A lone tryptophan lies among the alanines, leucines, phenylalanines and scattered polar residues of a mostly helical site on a DUF924 family protein from Lampropedia aestuarii. That protein is the target for a 72-residue minibinder.

Target sequence: MPAQAQAMVDFWLAAGPEKWFSKDEQFDALLRESFWEAHFAAARREYDDWLQQPLSALALILLLDQYPRNSFRDTAHMFATDALALHYAHLALEAGLDQQVQAPLRLFFYLPLMHAENLPDQEHCVALCEKLQSNSLAFAIEHRDIIAQFGRFPHRNPQLLRTTTAQEQAYLDAGGFAG

Starting binder: QKEKLTEEEFRELFDKYMDDHPEYRSFFDDDQYEFLMKIFFYFYNANGGDFEEYMDEFFDYRFNGDDTYYFT

The two are predicted to dock like this:
Amino acid sequence: MPAQAQAMVDFWLAAGPEKWFSKDEQFDALLRESFWEAHFAAARREYDDWLQQPLSALALILLLDQYPRNSFRDTAHMFATDALALHYAHLALEAGLDQQVQAPLRLFFYLPLMHAENLPDQEHCVALCEKLQSNSLAFAIEHRDIIAQFGRFPHRNPQLLRTTTAQEQAYLDAGGFAG
Amino acid sequence: QKEKLTEEEFRELFDKYMDDHPEYRSFFDDDQYEFLMKIFFYFYNANGGDFEEYMDEFFDYRFNGDDTYYFT
């Protein structure tokens, strides 16, 4: 496995579940500094061959789906590599790579689908999370229901310079999902 | 509330642990070792708990595929 892929997996395992889904400025800064060059190398598609092994494929997806969400919060760039991450996730799932990692890491193959602004990927993510038998199913259903209702995630509109519709604004004002 | 370790205090614990586990140490060059020490320093201080238990849980998963820690 490539050294940079191993470093990413080791970092993620060392952080543990309590850090994976929280906002923590020190964690974000450490992740940002540690993998800055690797993120942009992944974005340039210099790591396509990481798809040949389960853990290096996971590292590639983490660099494109999770890294920007911690490193570029409240900017359009936090979503900029979602499409590439989703494409790699589809390839990894078609090859069964998610089944070759242990369960706490397996979810991270599915998160690009949970982040996708289309219903087929959202429904695929719900089905995968049902099999995982974890708390992720509730989050997958919530994301799927938003896409079923609006076709996109309304909370992203400000960062993406998308005009919020009246129905989307009513949803957000009523305490809807804000990211 | 447990007080946080300094980087030097953590490094002493980490170096001792890795000296006691040469099978783990051999997988990392000096740059990789230094990176691993710094990320464990950060996360150990952030999460707390028993040092040896934290290290054993990581390396059991990393090298033996034992994910018991991560399911609970």

All structures and binding outcomes here are computed predictions rather than measurements. Each variant is built on the incumbent, the best design so far, and compared with it. Changes always refer to the binder, which meets the target mainly through its third and fourth helices and neighboring loops.

Problem: What does F35I do in helix 3?

Solution: The variant ranks lower. The original ring rests against target A7, F11 and F35, while isoleucine yields no reliable bound structure. A short, branched side chain probably covers this greasy patch less well.

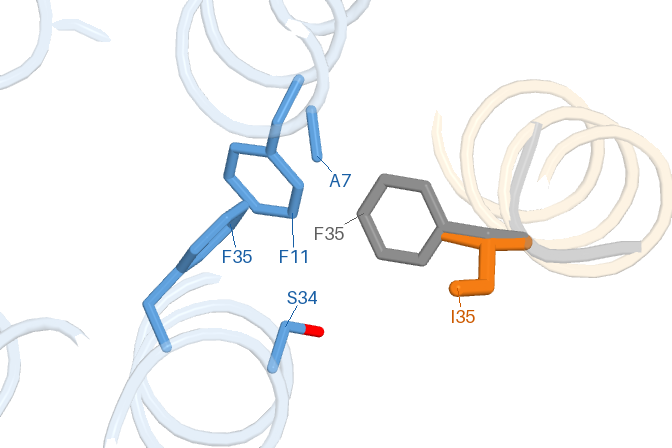
F35I, overlaid on the earlier pose, shows the old side chain in gray, the new in orange, and target A7, F11, S34 and F35 in blue. The close-ups each come from a single predicted structure, whose polar contacts are dashed; the text follows the consensus of the predictions, so the two can differ.

Problem: How does F35H/R62Q fare?

Solution: It is a poorer predicted binder, with an uncertain placement. Histidine brings polarity to the same patch. In helix 4, glutamine replaces an arginine that hydrogen-bonds to target Q6 and forms a salt bridge with D10. Either change could be responsible.

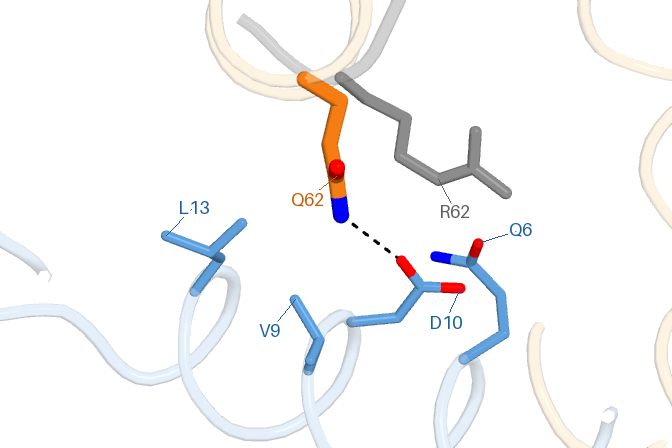
R62Q is shown with target Q6, V9, D10 and L13.

Problem: What follows from Q32F in helix 3?

Solution: This change is predicted to destabilize the complex. The glutamine only grazes target A3, and the phenylalanine variant cannot be placed with confidence. So light a contact does not explain the result.

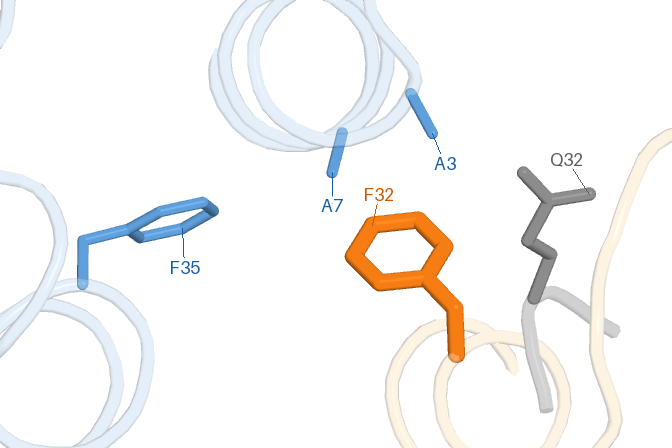
Q32F appears beside target A3, A7 and F35.

Problem: How does helix 3 respond to F43Y?

Solution: The variant is inferior by the score. Binder F43 nestles among target F11, A14, A15, K19 and F27, and tyrosine gives no dependable pose. This largely nonpolar pocket may have neither room nor a partner for a hydroxyl.

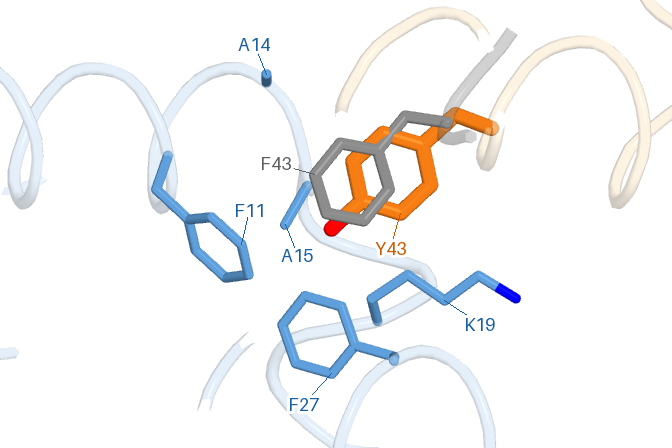
F43Y is drawn with target F11, A14, A15, K19 and F27.

Problem: What about a small residue there, F43S?

Solution: Serine ranks lower, and the bound arrangement is again uncertain. Removing the ring presumably leaves the pocket between target F11 and F27 empty.

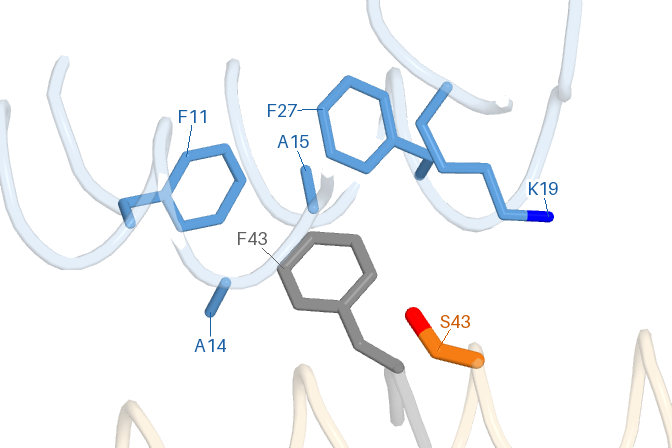
F43S sits among target F11, A14, A15, K19 and F27.

Problem: And a nonpolar replacement, F43I?

Solution: This too is a poorer predicted binder without a trustworthy pose. Hydrophobicity alone seems insufficient, which suggests that the pocket suits the size and flat shape of phenylalanine.

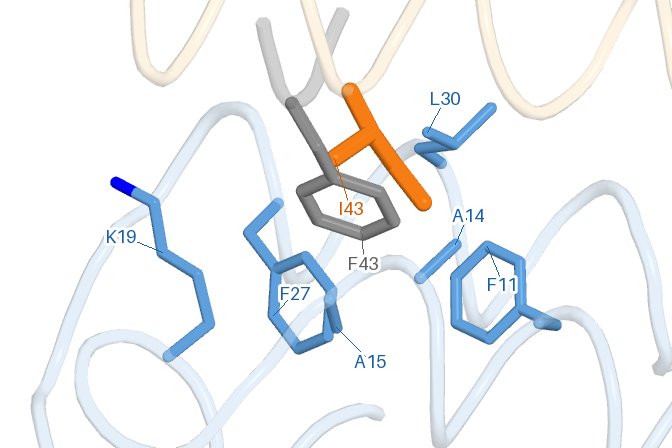
F43I is shown with target F11, A14, A15, K19, F27 and L30.

Problem: What is the effect of Y61F in helix 4?

Solution: It is predicted to stabilize the complex greatly and becomes the incumbent. Tyrosine lies against target L13, Q102 and L105. Phenylalanine keeps these contacts, reaches P104 and adds a backbone hydrogen bond with Q102. Shedding the hydroxyl may let the ring settle closer to the leucines and proline.

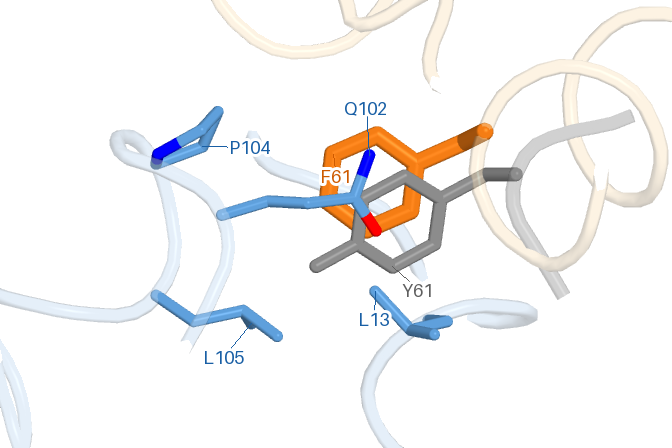
Y61F faces target L13, Q102, P104 and L105.

Problem: How does F40I compare in helix 3?

Solution: It ranks lower. Phenylalanine presses on target A14, which isoleucine only brushes. Binder I39 gains contact with target D10, and binder R62 with L13, but binder F35 loses target F11 and binder F71 loses A103. The cost may lie in this wider rearrangement.

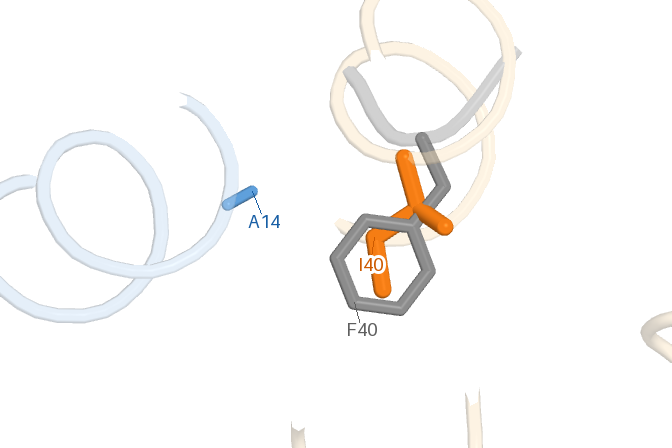
F40I appears next to target A14.

Problem: What does F28Y do in the loop before helix 3?

Solution: The variant is superior by the score and takes over as incumbent, retaining Y61F. The old ring leans on target Q6, whereas tyrosine lies against D10 and hydrogen-bonds to it. Here the hydroxyl has a carboxylate partner, a plausible source of the gain.

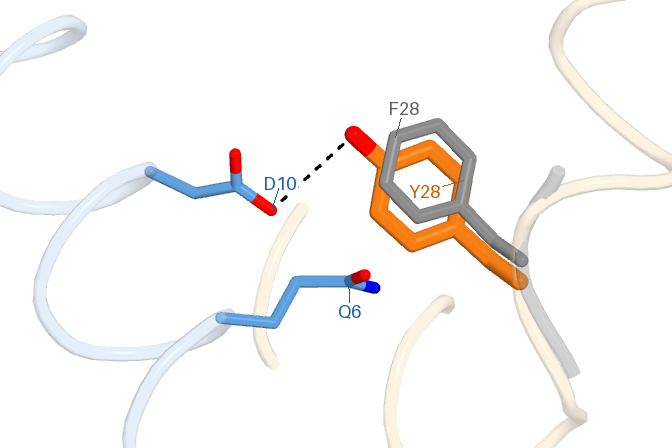
F28Y is drawn with target Q6 and D10.

Problem: What comes of I39L in helix 3?

Solution: Leucine makes a poorer predicted binder. Both isomers touch target F11 and A14, so the contacts leave the difference unexplained.

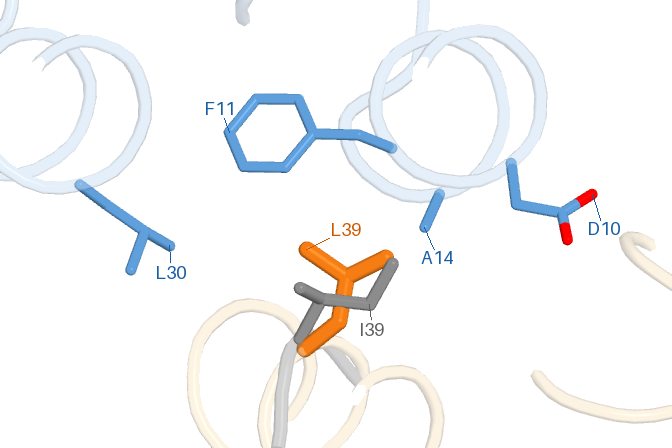
I39L lies near target D10, F11, A14 and L30.

Problem: How does L36W fare in the same helix?

Solution: It ranks far lower. Leucine touches target D10, while tryptophan spreads over A7, D10 and F11, and binder I39 reaches target L30. However, binder Y28 loses its hydrogen bond to D10, and binder F35 parts from target F35. The bulky indole appears to displace useful neighbors.

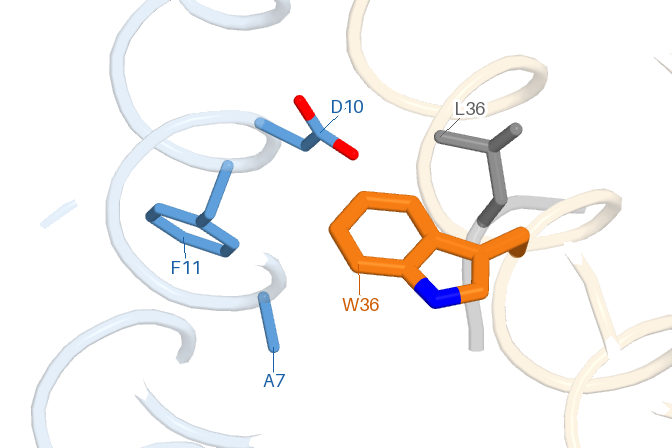
L36W is shown against target A7, D10 and F11.

Problem: What happens with F40D?

Solution: This change is predicted to destabilize the complex severely. Aspartate scarcely reaches target A14, where the ring sat. Binder Y42 and Y54 lose hydrogen bonds to the backbone of target F27 and A14, respectively, while binder F27 and R62 gain contacts with target Q6 and L13. An unpaired charge beside a nonpolar surface is a likely liability.

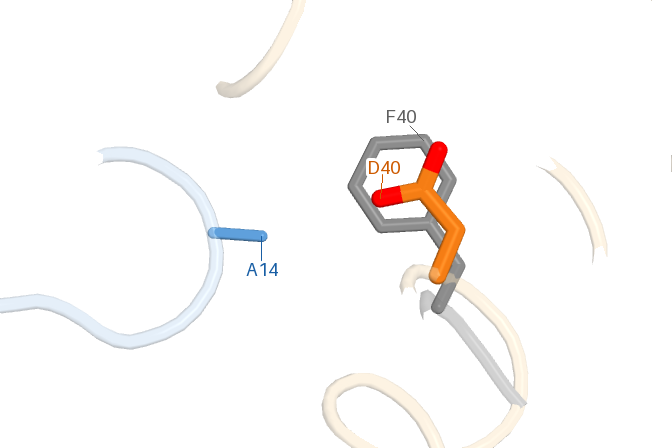
F40D appears beside target A14.

Problem: What does F35L do?

Solution: It is far inferior by the score. The incumbent's ring covers target A7, S34 and F35, but leucine just skims A7. A new contact between binder Q32 and target A3 does not compensate. As with isoleucine, the patch seems to need a broader side chain.

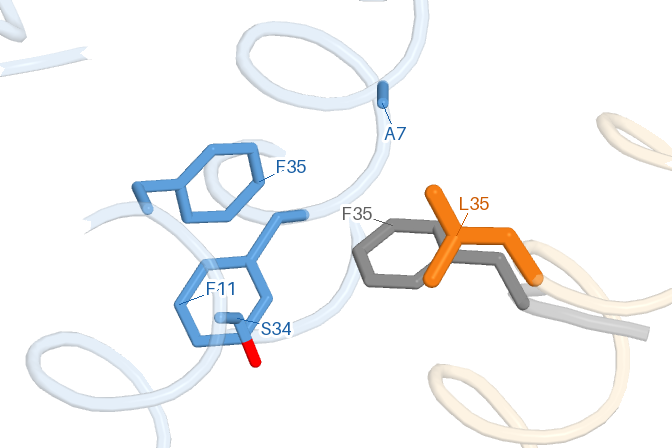
F35L is drawn with target A7, F11, S34 and F35.

Problem: How does the helix 3 pair F40L/A46E compare?

Solution: It is a better predicted binder, and both changes join the incumbent. Leucine has less contact with target A14 than phenylalanine does. Glutamate replaces an alanine with no lasting contact and forms a salt bridge with target K19, although the like charge of D24 is close.

Binder F27, Q32 and R62 gain contacts with target Q6, A3 and V9, respectively. Binder Y42 leaves target Q26, and the same two backbone hydrogen bonds vanish as with F40D, so they appear dispensable. The salt bridge may help, but neither change is tested alone.

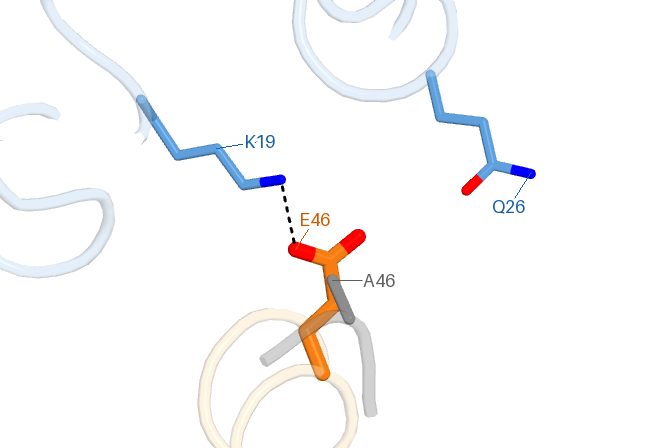
A46E is shown with target K19 and Q26.

Problem: What results from R62L/F71L?

Solution: The variant ranks lower. Leucine at 62 keeps contact with target L13 but gives up V9, the Q6 hydrogen bond and the D10 salt bridge. Binder F27 also loses its backbone hydrogen bond with Q6. In the terminal loop, either residue at 71 touches target P104. The lost polar bonds are the likelier cause, though the pairing prevents a firm assignment.

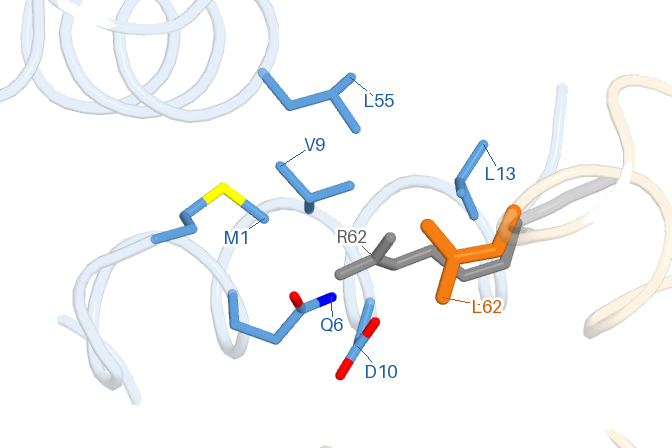
R62L sits near target M1, Q6, V9, D10, L13 and L55.

Problem: How does F58N/T68S fare?

Solution: It is a much poorer predicted binder. In helix 4, F58 covers target D10, L13 and A14, whereas asparagine merely grazes the last two. Loop position 68 has no stable contact either way. Binder I39, L40 and R62 gain contacts, while binder F27, Y28 and Q32 lose some around target Q6 and A3. Losing the ring probably matters most, though its effect is not isolated.

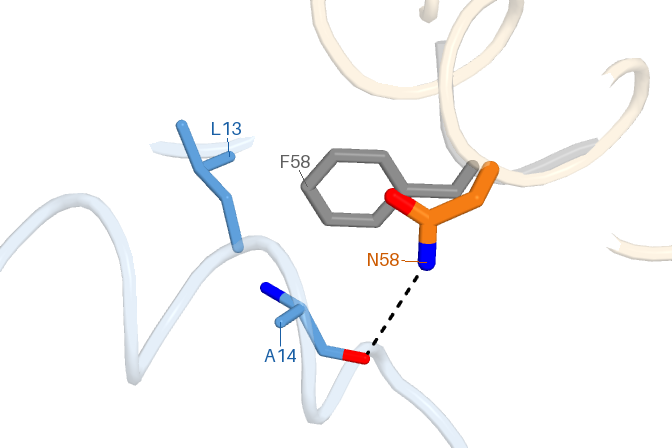
F58N is shown with target L13 and A14, with the old binder overlaid on the new pose.

Problem: What is the effect of Y28F/F43L?

Solution: The pair is predicted to destabilize the complex sharply, and no reliable pose emerges. It removes both the hydroxyl that bonds to target D10 and the ring lodged among F11, A14, A15 and F27. The earlier single changes at these positions suggest that both losses contribute.

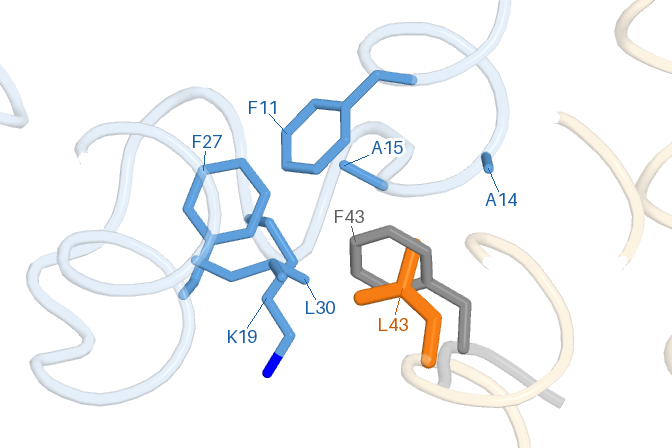
F43L is drawn with target F11, A14, A15, K19, F27 and L30.

The best design overall carries F28Y/F40L/A46E/Y61F. It ranks far higher than the start, and its interface is predicted with confidence.

Final binder: QKEKLTEEEFRELFDKYMDDHPEYRSFYDDDQYEFLMKILFYFYNENGGDFEEYMDEFFDFRFNGDDTYYFT

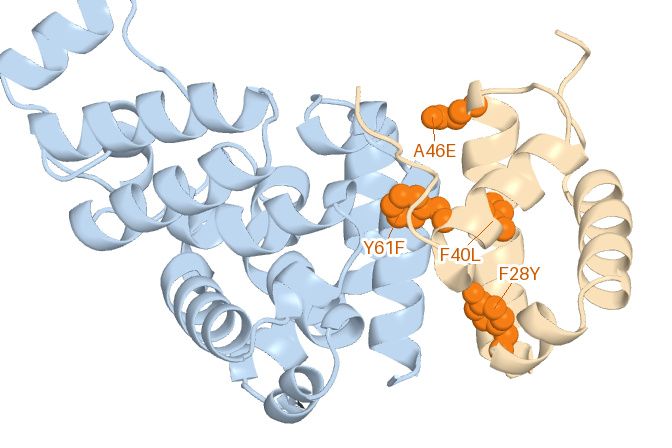
The whole final complex shows the target in pale blue, the binder in pale orange and the changed side chains as orange spheres.

For this target, the predictions favor phenylalanine at binder 43 in the pocket between target F11 and F27, at 35 over target A7 and F35, and at 61 against target L13, P104 and L105. With less certainty, they favor it at 58 over target L13 and A14. Isoleucine is preferred to leucine at binder 39, and leucine to tryptophan at 36.

Polar groups are favored where they have partners: binder Y28 and R62 with target D10 and Q6, and binder E46 with target K19, the last supported only together with L40. The predictions argue against smaller side chains at 35 and 43, ring hydroxyls at 43 and 61, added aromatic bulk at 32 and 36, and aspartate or isoleucine at 40.